A phenylalanine on a strand, with nonpolar neighbours and several acidic residues nearby, marked the site chosen on MT3896, an uncharacterized protein from Mycobacterium tuberculosis. The binder was a nanobody. All structures and binding outcomes here were computed, and none was measured.

Target sequence: MSEKVESKGLADAARDHLAAELARLRQRRDRLEVEVKNDRGMIGDHGDAAEAIQRADELAILGDRINELDRRLRTGPTPWSGSETLPGGTEVTLRFPDGEVVTMHVISVVEETPVGREAETLTARSPLGQALAGHQPGDTVTYSTPQGPNQVQLLAVKLPS

Starting nanobody: QLQLVESGGGLVQPGGSLRLSCEASGFTVNTSFVAWYRQAPGKQRELVAFIGHFGQTNYADSVKGRFTISRDNAKNTVYLQMNSLRPEDTAIYYCAKKAYYEGEPPKIYWGKGTPVTVSS

Co-folded model of the target and the binder:
């Protein structure tokens, strides 16, 4: 983990993390582009066709990831649209109305719930998980319950390492 | 001062039902972690069910499908509906609040307990 929530504003720390990851992915893409070009330059060569396919697949996956991170850095947090979710592995620190402060670990699917940590685990697609997406530390976030809307304050977001 | 008062325990035949109540004071159940635990004679206290800070529920495997945790925010009360009771459900049932504070480990506040006996 290259960043801690302590020496910079929480929004600044999240942007620094995204920028660092983007830089790493761009370097990996640049290396793979050279390897893919070398694969095509070895016309008729044997023994490496499966690796060439794997490298091309990885390059496409990297391209998609790079485009997504670049968009987030260029536009910043977006309003909730129903299509954006918190990444699995994210930790969010929340203050509830009576003053309690809980750090929740975000998971993508319920099967990822750690045994014994169910109380501090939040699925990204739950009402609270969806409401938190697109918010920044300092925001007050409203989420739905069967008894009506409740509010929580988002204190910190720690993206996966 | 946080207080939890359980009621609704008693003697019941196997297959019967009971509803336990946990009336809270000093905090609101609406946005709190509240749980039911039980302790049979000679055994360690075990988690039965909880309702968490944003309404999420969880159940021990041994009670899934038979027990339901719920809350009534107007009465500031958490319930445990226990159906299809078995002799192995015999225990003292405790209501508990797990309180989370910034920079500290969670603390657990216990009620006095309410005994449940399931006997043929």
């Amino acid at each position: 983990m290259s960043e801690k929530v302590e020496s910079k504003g929480l929004a600044d720390a999240a942007r620094d993390h995204l920028a660092a990851e983007l830089a790493r992915l761009r370097q990996r893409r640049d290396r793979l582009e050279v390897e893919v070009k070398n694969d095509r330059g070895m016309i008729g060569d044997h023994g490496d066709a499966a690796e060439a396919i794997q490298r091309a697949d990885e390059l496409a996956i990297l391209g998609d990831r790079i485009n997504e991170l670049d968009r987030r850095l260029r536009t910043g947090p977006t309003p909730w649209s129903g299509s954006e979710t918190l990444p699995g592995g994210t930790e969010v620190t929340l203050r509830f109305p009576d003053g309690e402060v809980v750090t929740m670990h975000v998971i993508s699917v319920v099967e990822e719930t750690p045994v014994g940590r169910e109380a501090e685990t939040l699925t990204a697609r739950s009402p609270l998980g969806q409401a938190l997406a697109g918010h920044q530390p300092g925001d007050t976030v409203t989420y739905s319950t069967p008894q009506g809307p409740n509010q929580v304050q988002l204190l910190a977001v720690k993206l996966p390492s | 001062q946080l207080q939890l008062v359980e009621s609704g325990g008693g003697l019941v035949q196997p297959g019967g039902s009971l509803r336990l109540s946990c009336e809270a004071s000093g905090f609101t159940v609406n946005t709190s972690f509240v749980a039911w635990y039980r302790q049979a004679p000679g055994k360690q206290r075990e988690l039965v069910a909880f309702i968490g800070h944003f309404g999420q529920t969880n159940y021990a495997d041994s009670v899934k499908g038979r027990f339901t945790i719920s809350r009534d925010n107007a009465k500031n009360t958490v319930y445990l509906q226990m159906n299809s009771l078995r002799p192995e459900d015999t225990a003292i049932y405790y209501c508990a609040k797990k309180a989370y504070y910034e920079g500290e480990p969670p603390k657990i506040y216990w009620g006095k307990g309410t005994p449940v006996t399931v006997s043929s």

Residues were numbered sequentially along each chain, not by an antibody scheme. All three binding loops reached the target. In CDR1, Asn30 hydrogen-bonded to target Asn150. In CDR2, His53 lay against that phenylalanine, target Phe96, and in CDR3, Tyr100 formed a backbone hydrogen bond with target Val101. Each step applied swaps to the template, the best nanobody so far.

The first step combined Phe54Ile, Asn58Lys and Lys107Glu, and was expected to improve binding. Phe54 had rested against target Met104, Leu122, Leu128 and Tyr143; the smaller, branched isoleucine met Phe96 and Leu128. Lys58, also in CDR2, kept its predecessor's contact with target Glu118 and added a salt bridge. Position 107 in CDR3 had no lasting contact either way. No swap could be credited separately, and all three entered the template.

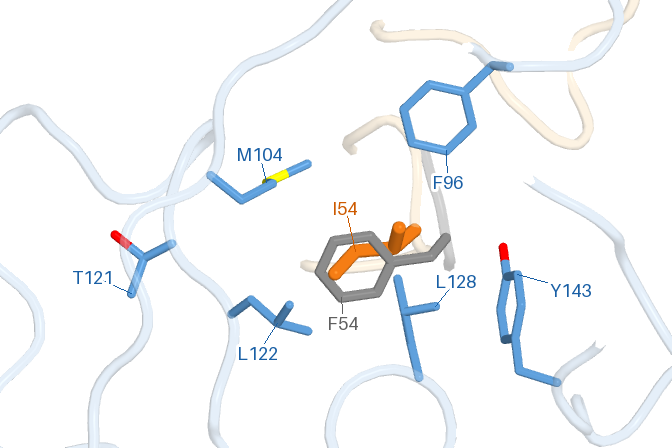
Phe54Ile is shown near target Phe96, Met104, Leu128 and Tyr143, with the old side chain gray, the new one orange and target residues blue. Only one of the repeated predictions is pictured each time, with dashes for its possible hydrogen bonds; the text counts only contacts that most of the models share.

The Phe27Tyr and His53Met variant showed greatly reduced predicted binding. Phe27 had only grazed target Asp98, whereas His53 had touched target Phe96 and Val102 and hydrogen-bonded to Glu100. Methionine could not donate that bond, a plausible cause, but the variant could not be placed reliably enough to read new contacts.

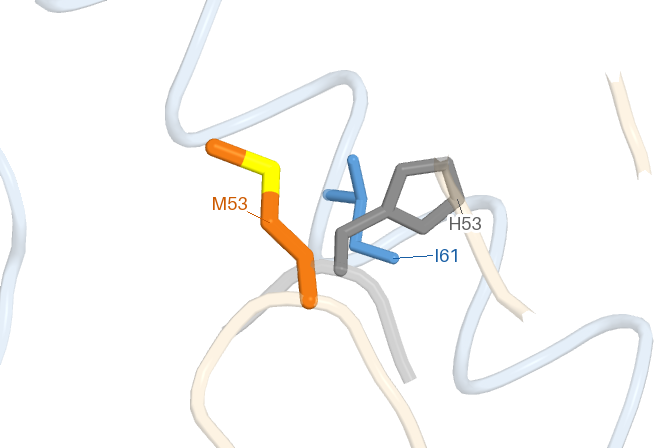
His53Met is shown near target Ile61, with the old binder laid onto the new pose.

For Thr28His, Phe33Asp and Tyr100Arg together, the computed call was far worse, and the binding position became uncertain. Thr28 had bonded through its backbone to target Asp98, Phe33 had covered target Ala119, and Tyr100 had touched target Val102 and hydrogen-bonded to Glu120. Trading two aromatic rings for charges may have spoiled the fit.

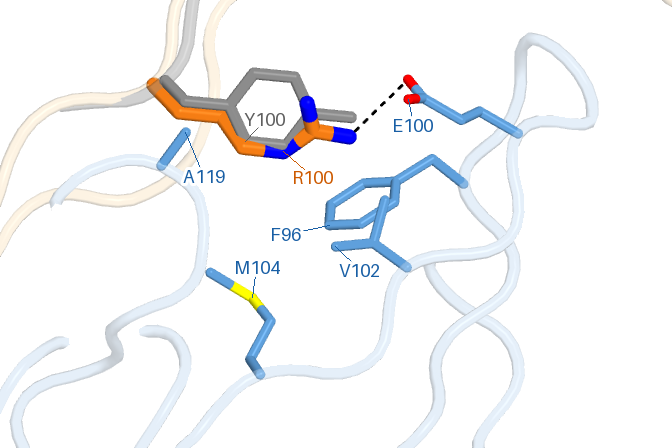
Tyr100Arg is shown with the binders overlaid, near target Phe96, Glu100 and Val102.

With Thr31Val, predicted affinity stayed about where it was, and the template stood. Valine, similar in shape, leaned on target Pro97 as threonine had, suggesting that this CDR1 hydroxyl mattered little. Elsewhere, Ile54 reached target Met104 and Asn73 reached target Gln147, while binder Glu102 lost a salt bridge to target Arg95.

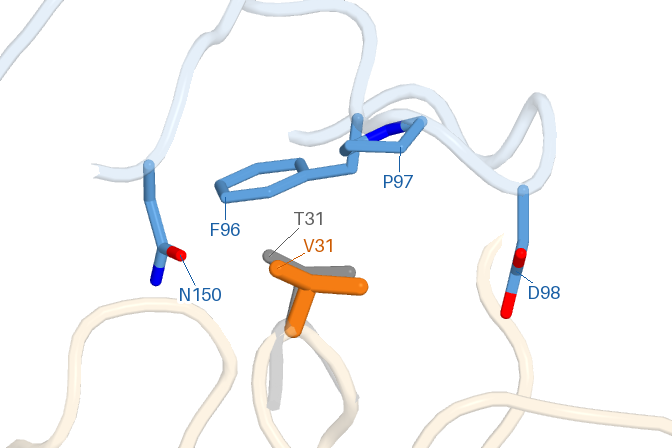
Thr31Val is shown in overlay near target Pro97 and Asp98.

His53Phe with Gly103Asn was expected to weaken binding sharply. Phenylalanine kept a ring but offered no hydrogen bond to target Glu100. Gly103 had made no stable contact, though replacing it could have altered the shape of CDR3. No dependable complex emerged to separate these possibilities.

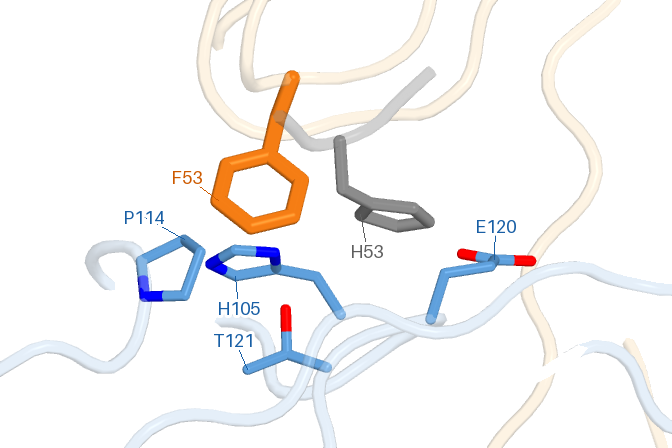
His53Phe is shown in overlay near target His105, Pro114, Glu120 and Thr121.

The His53Ile variant also showed much weaker predicted binding, with no trustworthy placement. Here the swap stood alone, so the loss belonged to position 53. A nonpolar side chain apparently could not replace histidine's pairing of a flat ring beside target Phe96 with a polar nitrogen for Glu100.

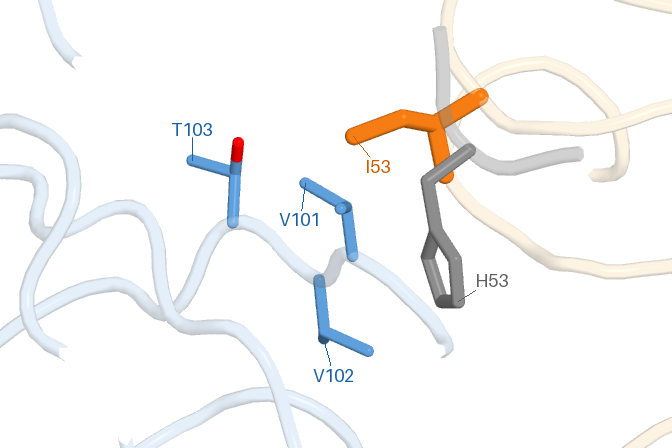
His53Ile is shown in overlay near target Val101, Val102 and Thr103.

For Asn30Ser, Phe33Ser and His53Arg, the prediction was worse. Arg53 stayed against target Phe96 and formed salt bridges with Asp98 and Glu100, but lost Val102. Ser30 gave up the bond to target Asn150, and Ser33 only brushed target Ala119. Although new contacts appeared elsewhere, Thr28 and Thr31 lost theirs. The added charge pairs seemingly could not compensate for a loosened CDR1.

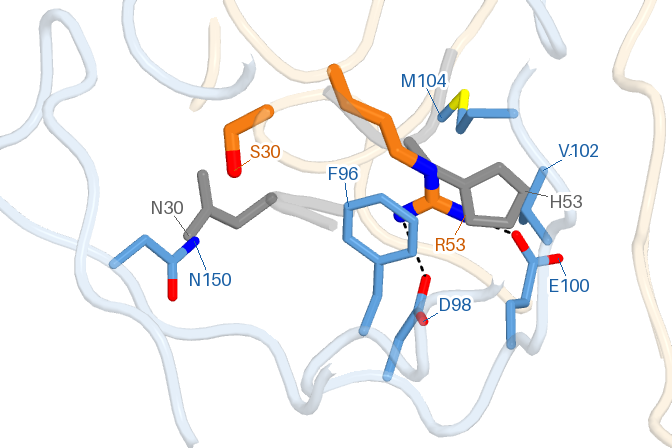
His53Arg and Asn30Ser are shown with target Phe96, Asp98, Glu100 and Asn150.

With Asn30Ser and Ile54Phe, predicted affinity fell steeply, leaving no reliable model of the complex. The swaps shortened the partner of target Asn150 and enlarged the side chain beside target Phe96 and Leu128. Both new residues had appeared in earlier designs with defined interfaces, so contacts did not explain the size of the fall.

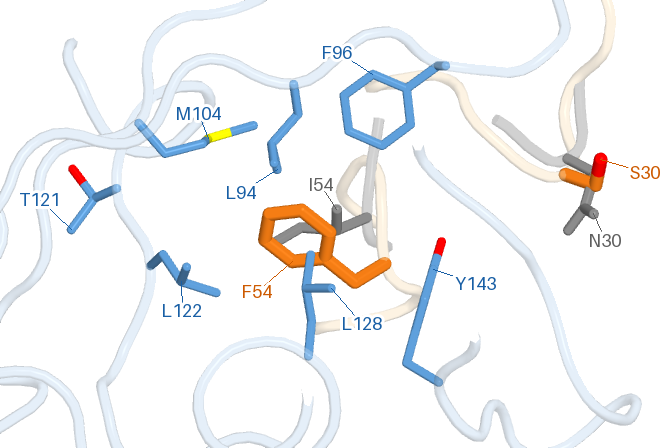
Ile54Phe and Asn30Ser are shown with target Phe96, Met104, Leu128 and Tyr143.

Thr28His alone was expected to improve binding slightly. Histidine kept the backbone bond to target Asp98, and its side chain settled against that residue and added a hydrogen bond, a reasonable match for an acidic group. Binder Asn73 also gained a bond to target Gln147. This became the template.

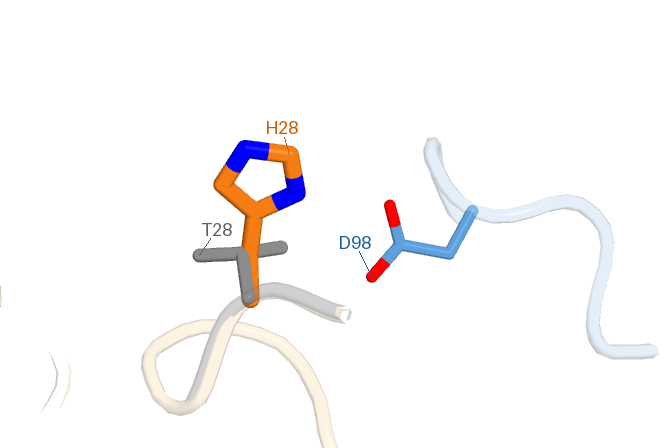
Thr28His is shown in overlay beside target Asp98.

The His28Thr and Glu102Pro variant showed essentially unchanged predicted binding and was not kept. The extra contacts with target Asp98 disappeared, as did the backbone bond between binder Tyr100 and target Glu100. Proline still touched target Val101, hinting that this CDR3 position did not need a charge.

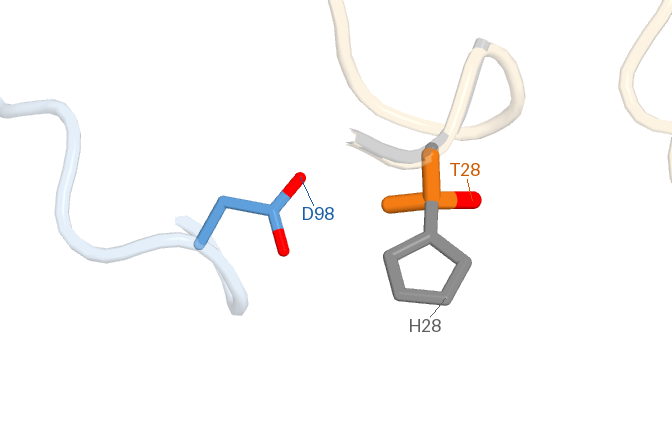
His28Thr is shown beside target Asp98.

For His53Phe with Gln56Asn, the computed call was far worse, and new contacts could not be assigned. Position 53 again lost its donor for target Glu100. Gln56 had hydrogen-bonded to the backbone of target Ala119, which the shorter asparagine might not have reached, but its share of the loss remained unknown.

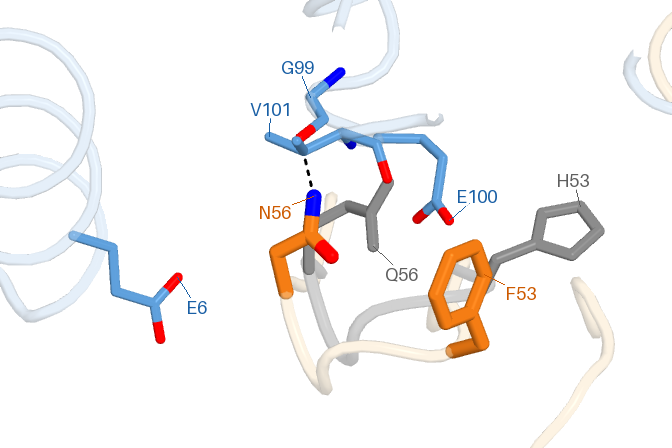
Gln56Asn and His53Phe are shown in overlay near target Glu6, Gly99, Glu100 and Val101.

With His28Thr and Phe33Tyr, predicted affinity rose, and both swaps entered the template. Thr28 retained only its backbone bond to target Asp98, and Asn73 lost its bond to target Gln147. Restoring threonine left Tyr33 as the sole difference from the first step's design, which pointed to tyrosine as the source of the gain. It rested on target Ala119 just as phenylalanine had, so the contacts did not reveal why its hydroxyl helped.

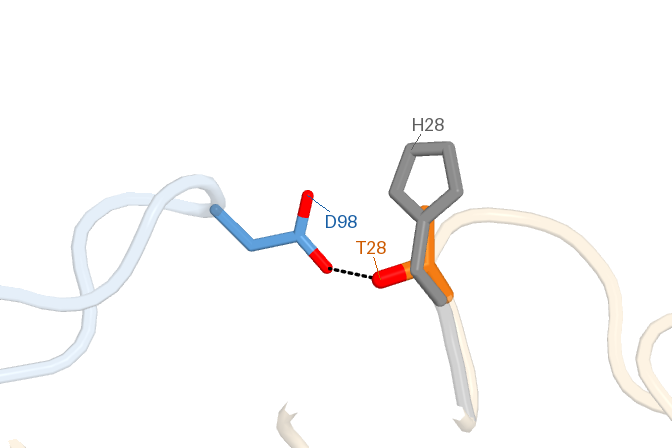
The His28Thr swap is shown next to target Asp98.

Val34Met with Thr57Ile was expected to leave binding much as it was. Neither position, in CDR1 and CDR2 respectively, held a persistent target contact before or after, which probably explained the tolerance. Neither swap was kept.

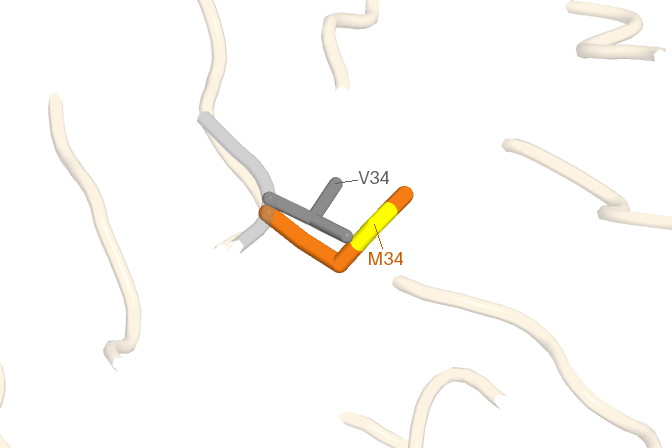
Val34Met is shown with no target residue close enough to draw.

The Lys58Asn variant showed about the same predicted binding, so lysine stayed. Asparagine still touched target Glu118, without the salt bridge. Binder Arg71 and Asn73 gained bonds to target Gln147, while CDR3 lost contacts with target Val101 and gained one with target His17. The salt bridge thus looked dispensable here, though these shifts might have masked its loss.

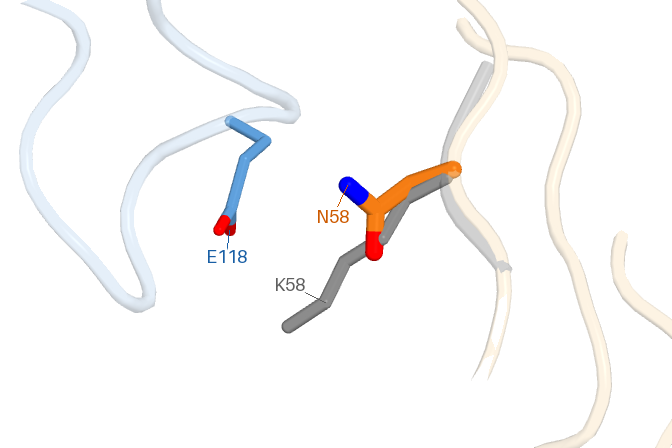
Lys58Asn is shown in overlay beside target Glu118.

For Thr57Ile alone, the prediction was no real difference. Neither side chain engaged the target steadily, and a salt bridge gained between binder Lys98 and target Glu120 brought no evident benefit. The template was unchanged.

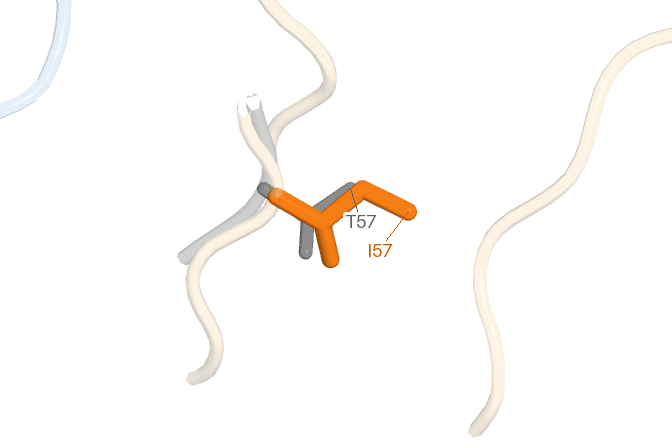
Thr57Ile is shown with no target residue near enough to include.

The best design was therefore the one from the His28Thr and Phe33Tyr step. It differed from the start by Phe33Tyr, Phe54Ile, Asn58Lys and Lys107Glu, and was predicted to bind far better.

Final nanobody: QLQLVESGGGLVQPGGSLRLSCEASGFTVNTSYVAWYRQAPGKQRELVAFIGHIGQTKYADSVKGRFTISRDNAKNTVYLQMNSLRPEDTAIYYCAKKAYYEGEPPEIYWGKGTPVTVSS

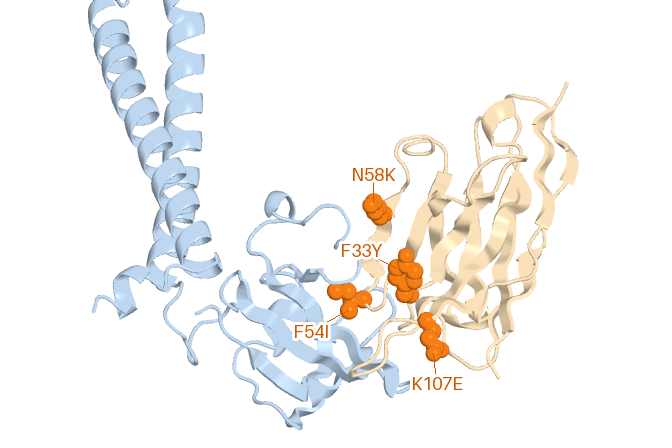
The whole final complex is shown with the target pale blue, the binder pale orange and side chains that differ from the start as orange spheres.

Overall, the predictions favored a binder that covered the nonpolar patch around target Phe96 while hydrogen-bonding to the nearby acidic residues. His53 did both, and every design replacing it fared worse, especially those with nonpolar substitutes, although only isoleucine was tested alone. The favored design placed a branched, nonpolar Ile54 on that patch, a choice never isolated, and an aromatic Tyr33 on target Ala119. It also retained Tyr100 along the target strand, Lys97 paired with target Glu100, and the amides of Asn30 and Gln56 as hydrogen-bond partners.

Binder positions 28, 31, 34, 57, 58 and 102 appeared more forgiving. The predictions argued chiefly against replacing His53, and more tentatively against combinations that removed the rings at 33 or 100, shortened Asn30 or Gln56, or restored Phe54. Extra salt bridges did not reliably improve predicted binding.